Biochemist: The target is a hemerythrin-like domain-containing protein from Fibrobacter sp., possibly just one domain of it: MDDVAHYQLGIDEMDVQHQYLFKLFDSLERGTTVSNSTAMKNVLAEIERFLNFHLHAEEYLMRIYEFPGFAVHQSDHENAVTKFLQFLDDFDAGRLNPAALRIFLTGWLMEHSRQSDSLYAVYIKKKREEVFNSAVS

The starting binder is a nanobody: EVQLVESGGGLVQAGESLRLSCAASGSLSNVIFEGWYRQPPGKQREGVAAIFPFDKKHYAESVKGRFAISKANAKNTVYLQMNSLRPEDTAVYYCKVLTPSGAYWGQGTQVTVSS

Co-folded model of the target and the binder:
């Protein structure tokens, strides 16, 4: 399935980062189901690095614009990271199920984007218009 | 404290181009946006173009396709490339940087476009 039709926030940089994350998650499906392989370790390391980068970039935007829902949004990020770390523990123990991880990450990012990210996206887009149209102080 | 200095204004004929620069002195952090505003003779100051975090650019409808905003982070400088200038673009152009602590404005640079 070559379907990349994911929810678009309308915040270009975040939409690009979401697309990259979905590609990374798809790479879990292409690998052989071999725990502790070098290839799997490399994919997991890249997912960990870029997921954390992405979540922090979202939180930075929310803080800059003083999004009222930041604390709830950050808690959802923390919960997802905690679950991801459990999959990394499974990898270290030779018990990683890559298909289960792909399903978790893809499903979480799709639902999180639609339900949670959309809220800050609407807020930020409105705020951008407000601050641009203010020609005084 | 941050000071903004605009340059590149002047007198040009309709259809010509100008490039405005806005150099920031001092440290900038947590910038909400960097942008250009203009005040035409006898009119209120109006927004022209802005860059928001992650290089999101916005333009007033009257300048879309003719003006381009950009920045050089290493130089703390924001540019406005103004092409296909019209007499209606005549104004004092101001640089603005907005942070959570407040807005900073430059002194303005005059752009005059003769017909």
């Amino acid at each position: 399935m070559d379907d990349v039709a994911h929810y678009q926030l309308g915040i270009d940089e975040m939409d690009v980062q979401h697309q990259y994350l979905f590609k990374l998650f798809d790479s879990l499906e292409r690998g052989t189901t071999v725990s502790n392989s070098t290839a799997m370790k490399n994919v997991l390391a890249e997912i960990e690095r870029f997921l954390n980068f992405h979540l922090h970039a979202e939180e930075y935007l929310m803080r800059i614009y003083e999004f009222p829902g930041f604390a709830v949004h950050q808690s959802d990020h923390e919960n997802a990271v905690t679950k991801f770390l459990q999959f990394l523990d499974d990898f270290d123990a030779g018990r990683l199920n890559p298909a289960a991880l792909r399903i978790f990450l893809t499903g979480w990012l799709m639902e999180h984007s639609r339900q949670s990210d959309s809220l800050y996206a609407v807020y930020i887009k409105k705020k951008r218009e407000e601050v641009f149209n203010s020609a005084v102080s | 404290e941050v000071q903004l200095v605009e340059s590149g204004g002047g007198l040009v004929q309709a259809g010509e181009s100008l490039r405005l620069s806005c150099a920031a002195s001092g440290s900038l952090s947590n910038v909400i946006f960097e942008g250009w505003y203009r005040q035409p003779p006898g009119k209120q100051r109006e927004g022209v173009a802005a860059i928001f975090p992650f290089d999101k650019k916005h333009y007033a409808e009257s300048v879309k396709g003719r003006f381009a905003i950009s920045k050089a982070n290493a130089k703390n400088t924001v540019y406005l490339q103004m092409n296909s200038l019209r007499p209606e673009d005549t104004a004092v152009y101001y640089c603005k940087v907005l942070t959570p602590s407040g807005a900073y404005w430059g002194q303005g640079t005059q752009v005059t476009v003769s017909s």

Where does it sit?

Structural biologist: On a helical surface. Numbering each chain sequentially, without an antibody scheme, the binder's CDR1 and CDR2 loops cover a patch formed by target Glu13, Met14, Ala57, Tyr60, Leu61, Ile64 and Tyr65. With CDR3 and the framework, they also meet the target's stretch from Arg128 to Val136. These structures and all the outcomes are computed predictions, so real binding may differ.

Biochemist: The first round is His58Phe. What happens?

Structural biologist: His58, in CDR2, rests against target Phe132. Predicted binding is essentially unchanged, so the starting design remains the incumbent, our best so far. Phenylalanine keeps that contact and also reaches target Arg128, apparently to little benefit.

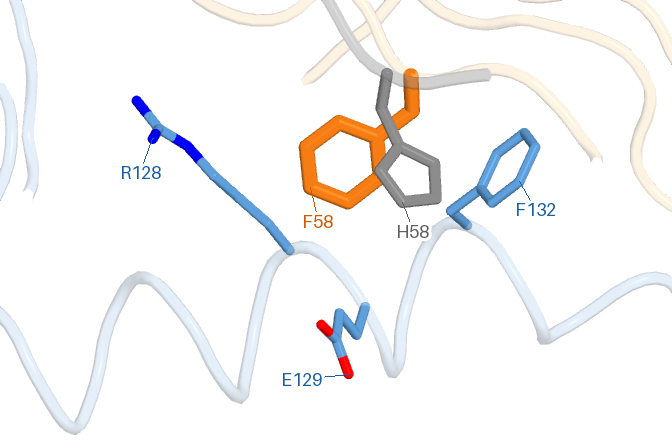
His58Phe near target Arg128, Glu129 and Phe132, with the old side chain gray, the new one orange and target residues blue. The close-ups each come from a single predicted structure, whose polar contacts are dashed; the text counts only contacts that most of the models share.

Biochemist: What about Phe33His?

Structural biologist: This CDR1 ring lies against target Val131. The modelled interface holds steady, and the incumbent stays. Histidine touches the same valine, suggesting that a smaller, more polar ring can do this job.

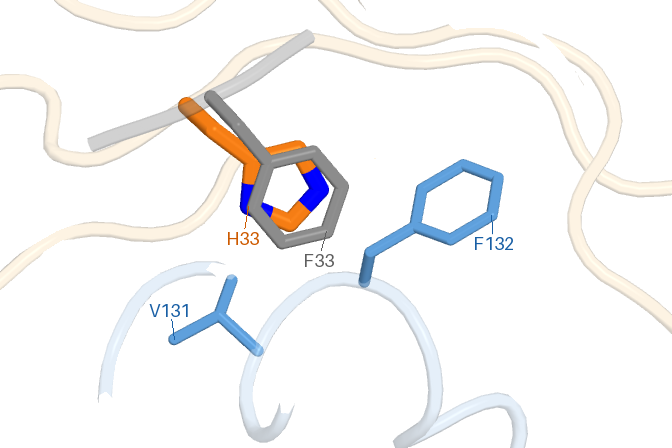
Phe33His beside target Val131 and Phe132.

Biochemist: And Asn30Asp together with Lys96Tyr?

Structural biologist: Asn30 in CDR1 touches target Ile64, while Lys96 in CDR3 hydrogen-bonds to the backbone of target Ser134. The pair is predicted to boost binding, and both enter the incumbent. Asp30 only grazes target Tyr60, and Tyr96 settles against target Ala135. Binder Phe33 and Tyr37 gain packing with target Phe132, and Tyr37 with Val136, although binder Arg45 leaves Ala135 and Phe52 leaves Val131. An aromatic ring may suit this nonpolar stretch better than a charge, but neither mutation can be credited alone.

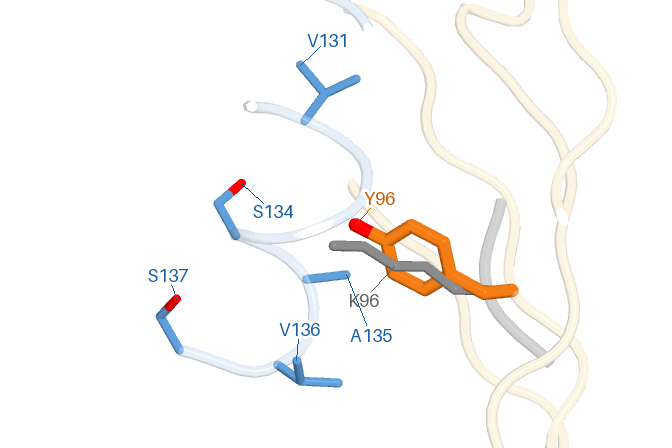
Lys96Tyr with target Val131, Ser134, Ala135, Val136 and Ser137.

Biochemist: How does Ile32Phe fare?

Structural biologist: Ile32, in CDR1, meets target Tyr65 through packing and a backbone hydrogen bond. The modelled interface deteriorates sharply, so isoleucine stays. Phenylalanine keeps the hydrogen bond but shifts its packing to target Ile64. New hydrogen bonds from binder Asp30 and Pro53 to the target do not rescue it. The ring is probably too bulky to sit where isoleucine does.

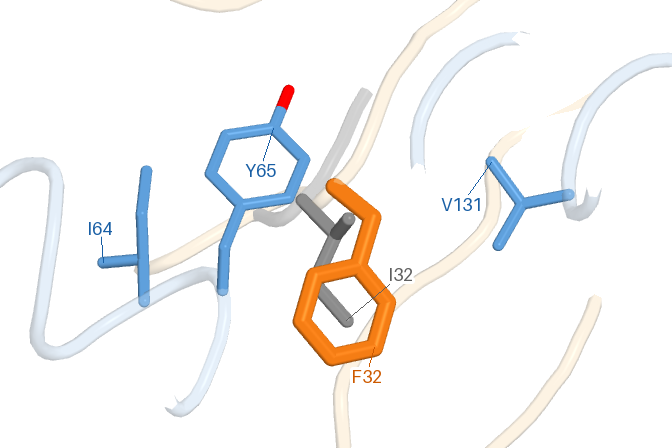
Ile32Phe among target Ile64, Tyr65 and Val131.

Biochemist: What does Lys56His do?

Structural biologist: Lys56, in CDR2, forms a salt bridge with target Asp12 and touches target Glu13 and Arg128. The mutation is predicted to boost binding greatly and is carried forward. Of those partners, histidine keeps only Arg128, so the contacts alone don't explain the gain. Perhaps a compact, mostly neutral ring is a better neighbor for arginine than another positive charge.

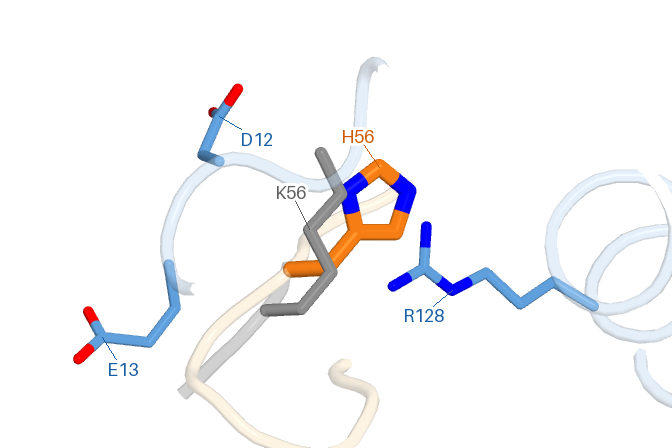
Lys56His with target Asp12, Glu13 and Arg128.

Biochemist: What comes of Phe54Leu?

Structural biologist: Phe54, also in CDR2, nestles among target Glu13, Met14, Ala57 and Leu61. Leucine is predicted to diminish binding and is not kept. It holds Glu13 and Leu61 but loses Met14 and Ala57, while binder Ile32 parts from target Tyr65. Leucine seems too small to fill the space, though it is hydrophobic.

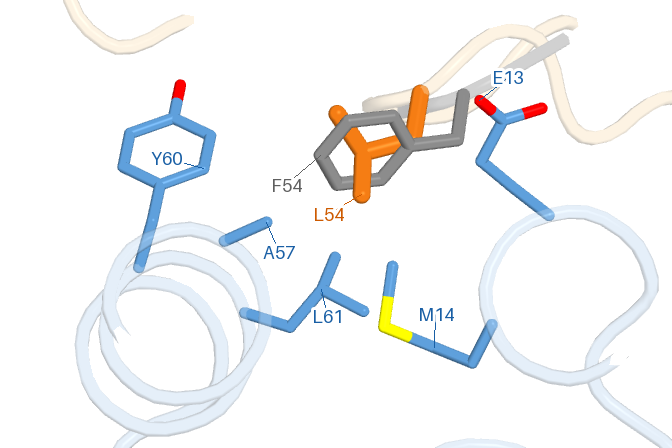
Phe54Leu among target Glu13, Met14, Ala57, Tyr60 and Leu61.

Biochemist: And Phe33Ile?

Structural biologist: In the incumbent, Phe33 touches target Val131 and Phe132. The prediction hardly moves, and phenylalanine stays. Isoleucine retains both contacts, with some reshuffling nearby, so this position appears not to need an aromatic ring.

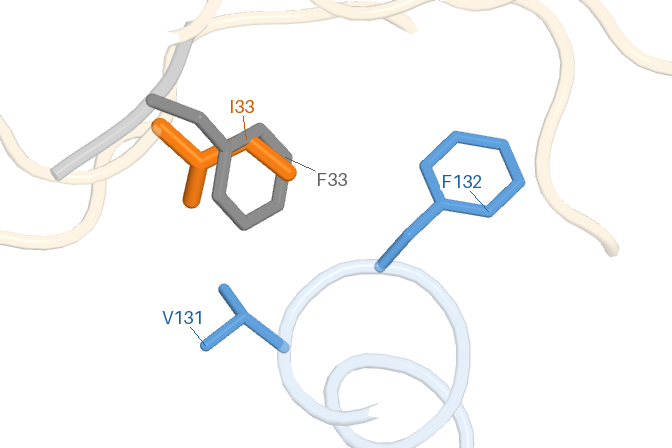
Phe33Ile beside target Val131 and Phe132.

Biochemist: The next round is Pro53Phe. How does it go?

Structural biologist: This CDR2 proline only brushes target Leu61, Tyr65 and Arg128. With phenylalanine the modelled interface deteriorates, leaving the incumbent in place. The ring gains packing against target Tyr60 and Leu61, but binder Phe54 loses target Ala57, and binder Ile32 loses its backbone hydrogen bond. A large residue here may nudge Phe54 out of position.

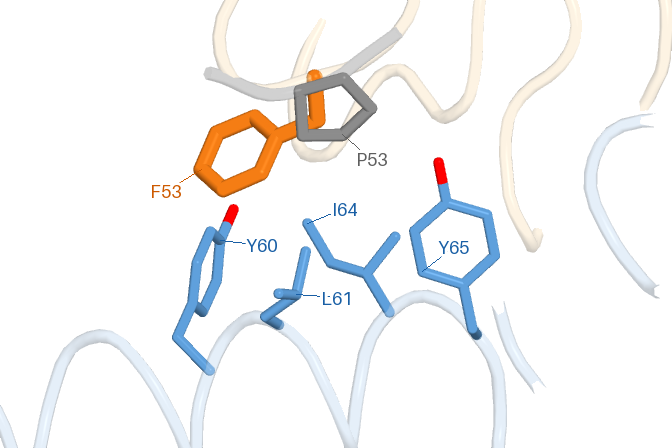
Pro53Phe near target Tyr60, Leu61, Ile64 and Tyr65.

Biochemist: What about Ala50Pro with Phe54Met?

Structural biologist: Ala50, in CDR2, contacts target Phe132, and Phe54 sits against target Glu13, Met14, Ala57 and Leu61. Together the mutations are predicted to diminish binding substantially, and neither is kept. Pro50 still touches Phe132, while Met54 trades target Met14 for Tyr60. Proline could strain the backbone, or flexible methionine could replace the ring poorly; this round cannot separate the two.

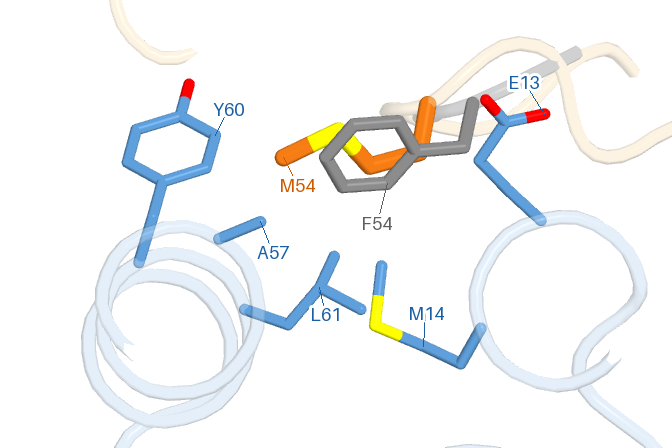
Phe54Met among target Glu13, Met14, Ala57, Tyr60 and Leu61.

Biochemist: And Phe54Ile by itself?

Structural biologist: It replaces the same ring, which spans from target Met14 to Leu61. The modelled interface deteriorates markedly, so Phe54 remains. Isoleucine makes a backbone hydrogen bond to target Glu13 and touches Ala57 and Tyr60, but loses Met14 and Leu61. Like leucine and methionine, it misses Met14, which suggests that the broad, flat ring matters.

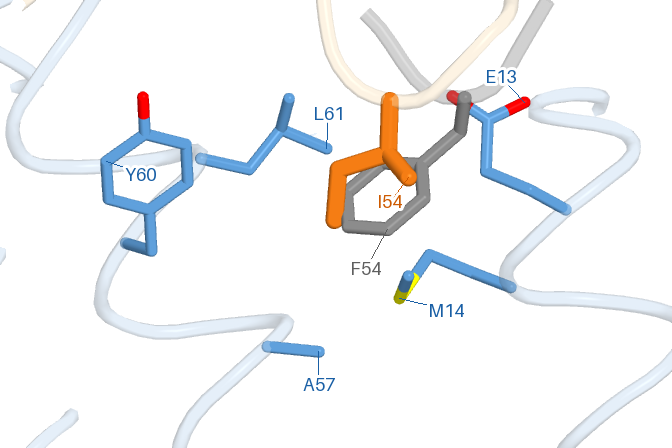
Phe54Ile among target Glu13, Met14, Ala57, Tyr60 and Leu61.

Biochemist: What happens with Val31Ile?

Structural biologist: Val31, in CDR1, only skims target Tyr60 and Ile64. Expected binding is about the same, and the incumbent stands. Isoleucine is just as peripheral, so its extra carbon probably finds little to cover.

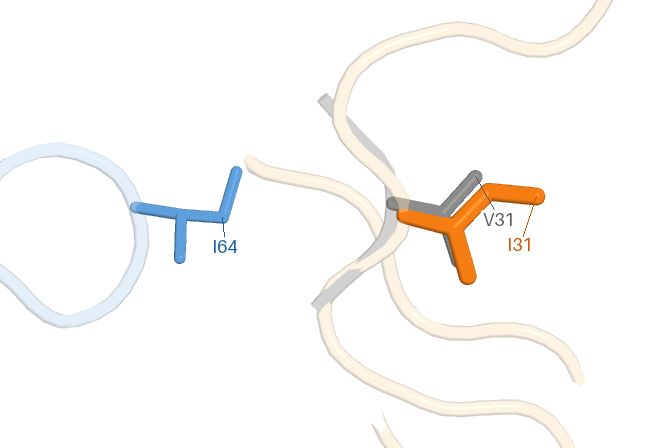
Val31Ile near target Ile64.

Biochemist: How about Pro53Val?

Structural biologist: Proline still has only glancing contact with target Leu61, Tyr65 and Arg128. The modelled interface improves, and Val53 joins the incumbent. Valine fits against target Tyr60 and Tyr65. Binder Ile32 loses its backbone hydrogen bond, but Phe54 keeps all its partners. A modest hydrophobic side chain seems to fill the gap without the crowding that phenylalanine may cause.

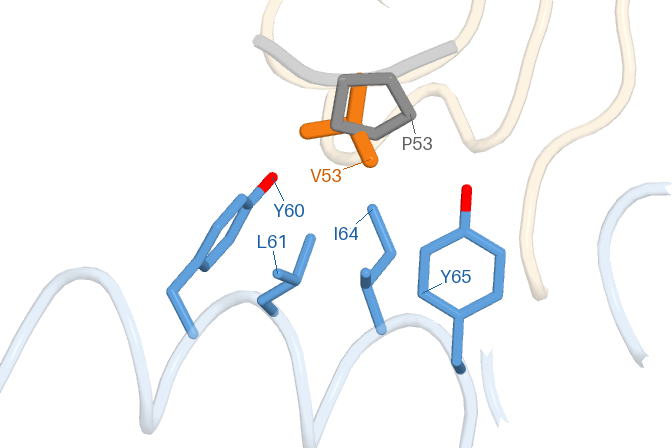
Pro53Val near target Tyr60, Leu61, Ile64 and Tyr65.

Biochemist: What does His56Trp bring?

Structural biologist: His56 leans on target Arg128. Tryptophan is predicted to diminish binding, so histidine is retained. The new ring touches the same arginine, and the contacts offer no clear explanation. Its extra bulk may be awkward here.

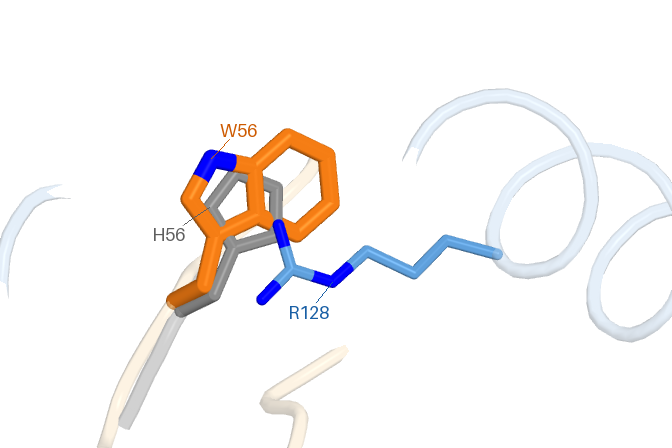
His56Trp beside target Arg128.

Biochemist: What about Phe52Gly with Phe54Tyr?

Structural biologist: Phe52, in CDR2, lies against target Arg128, and Phe54 contacts target Glu13, Met14, Ala57 and Leu61. The pair is predicted to diminish binding greatly, and the incumbent is unchanged. The variant cannot be placed reliably on the target, so its contacts are unknown. Glycine removes a ring and may loosen the loop, while tyrosine's hydroxyl may fit poorly in a largely nonpolar pocket. Either or both could be responsible.

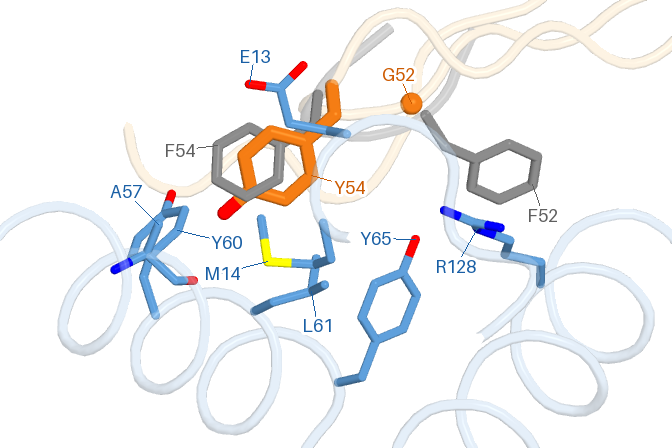
Phe52Gly and Phe54Tyr, laid onto the earlier design's pose, with target Glu13, Met14, Ala57, Tyr60, Leu61, Tyr65 and Arg128.

Biochemist: And Asp30Val combined with His56Trp?

Structural biologist: In the current incumbent, Asp30 hydrogen-bonds to target Tyr60, and His56 meets target Arg128. Here the modelled interface deteriorates severely, and both mutations are dropped. Valine loses that hydrogen bond and scarcely reaches the target. Trp56 adds target Ile11, but binder Ile32 loses target Ile64 and binder Phe54 loses target Ala57. Since tryptophan alone costs less, replacing Asp30 probably adds to the harm.

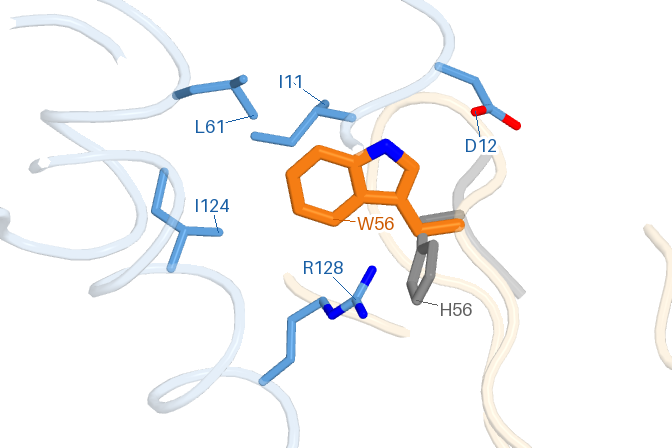
His56Trp with target Ile11, Asp12, Leu61, Ile124 and Arg128.

Biochemist: How does Leu98Tyr turn out?

Structural biologist: Leu98, in CDR3, touches target Val131. Predicted binding stays level, so the incumbent keeps leucine. Tyrosine meets the same valine, while binder Val53 picks up target Leu61 and Ile64. There seems to be room for a ring here, but no reward for it.

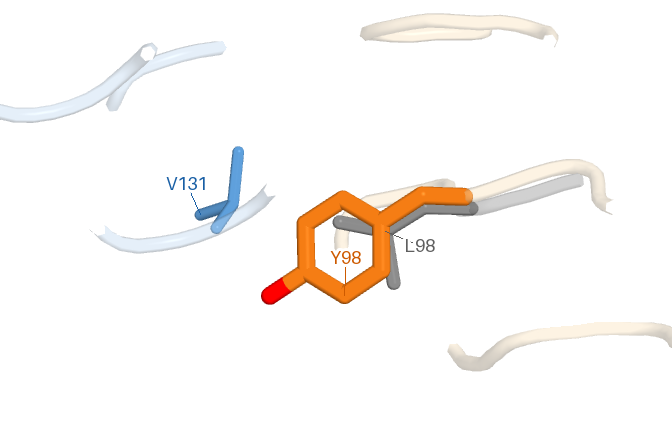
Leu98Tyr beside target Val131.

Biochemist: And Ile32Trp?

Structural biologist: Ile32 now rests against both target Ile64 and Tyr65. Tryptophan is predicted to diminish binding sharply and is set aside. It touches only Ile64; binder Val53 also shifts from Tyr65 to Ile64, and binder Leu98 loses target Val131. As with phenylalanine, a large ring apparently cannot settle against Tyr65.

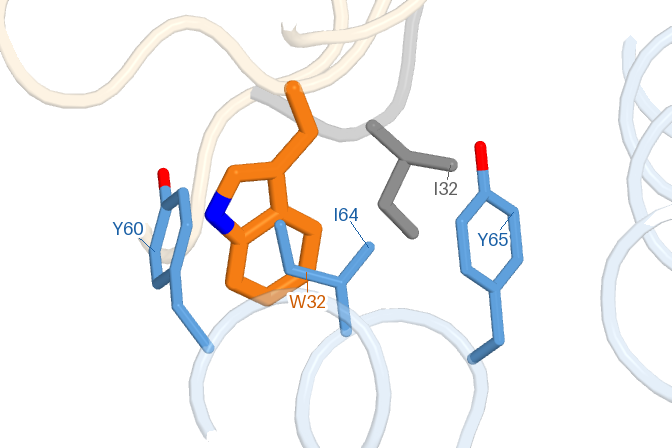
Ile32Trp near target Tyr60, Ile64 and Tyr65.

Biochemist: What does Phe52Leu do?

Structural biologist: It replaces the ring lying against target Arg128. The modelled interface deteriorates drastically, and Phe52 stays. No trustworthy arrangement of the complex emerges, so there are no new contacts to read. A flat aromatic face may be needed against arginine, or to support the loop. That would also fit the round with glycine here.

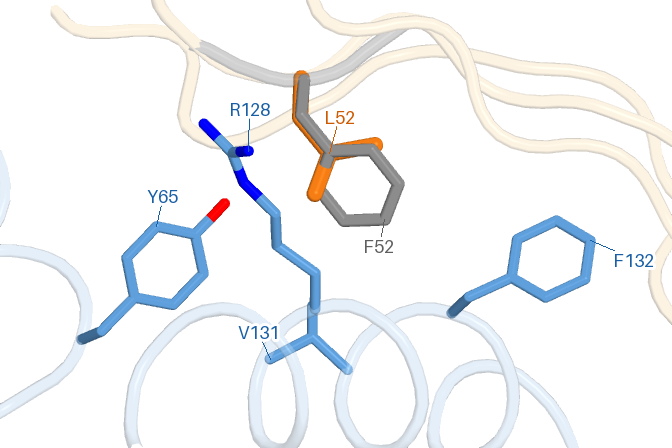
Phe52Leu with target Tyr65, Arg128, Val131 and Phe132.

Biochemist: Which design is best overall?

Structural biologist: The one carrying Asn30Asp, Pro53Val, Lys56His and Lys96Tyr. Together they are predicted to boost binding greatly over the start, and the interface is modelled with confidence. Its sequence is: EVQLVESGGGLVQAGESLRLSCAASGSLSDVIFEGWYRQPPGKQREGVAAIFVFDHKHYAESVKGRFAISKANAKNTVYLQMNSLRPEDTAVYYCYVLTPSGAYWGQGTQVTVSS

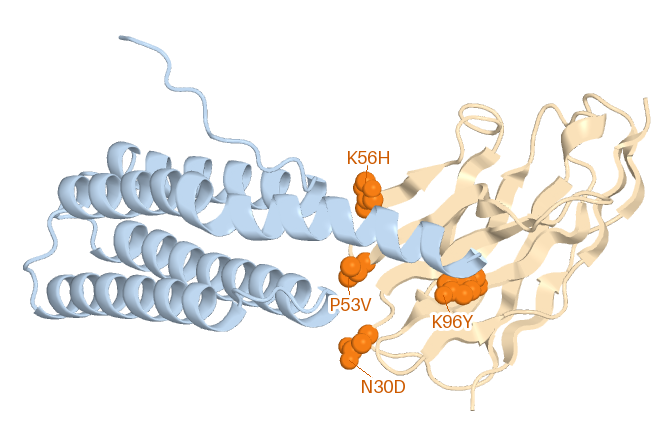
The whole final complex, with the target pale blue, the binder pale orange and the side chains that differ from the start as orange spheres.

Biochemist: So what does this target want from a binder?

Structural biologist: The predictions favor two phenylalanines in CDR2: Phe54 among target Glu13, Met14, Ala57 and Leu61, and Phe52 against target Arg128. Beside them they favor modest, branched hydrophobic side chains, with Ile32 on target Ile64 and Tyr65, and Val53 on target Tyr60 and Tyr65. At binder position 56, histidine is preferred to both lysine and tryptophan. Asp30, hydrogen-bonded to target Tyr60, and Tyr96, against target Ala135, are favored as a pair. Framework Tyr37, Arg45 and Trp105 cover target Phe132, Ala135 and Val136, though no round tests them.

Binder positions 31, 33, 58 and 98 tolerate the substitutions tried without gaining from them. The predictions argue against bulky rings at 32, 53 and 56, and against trading either key phenylalanine for an aliphatic side chain. On this surface, they favor a good match of size and shape over simply adding hydrophobic bulk.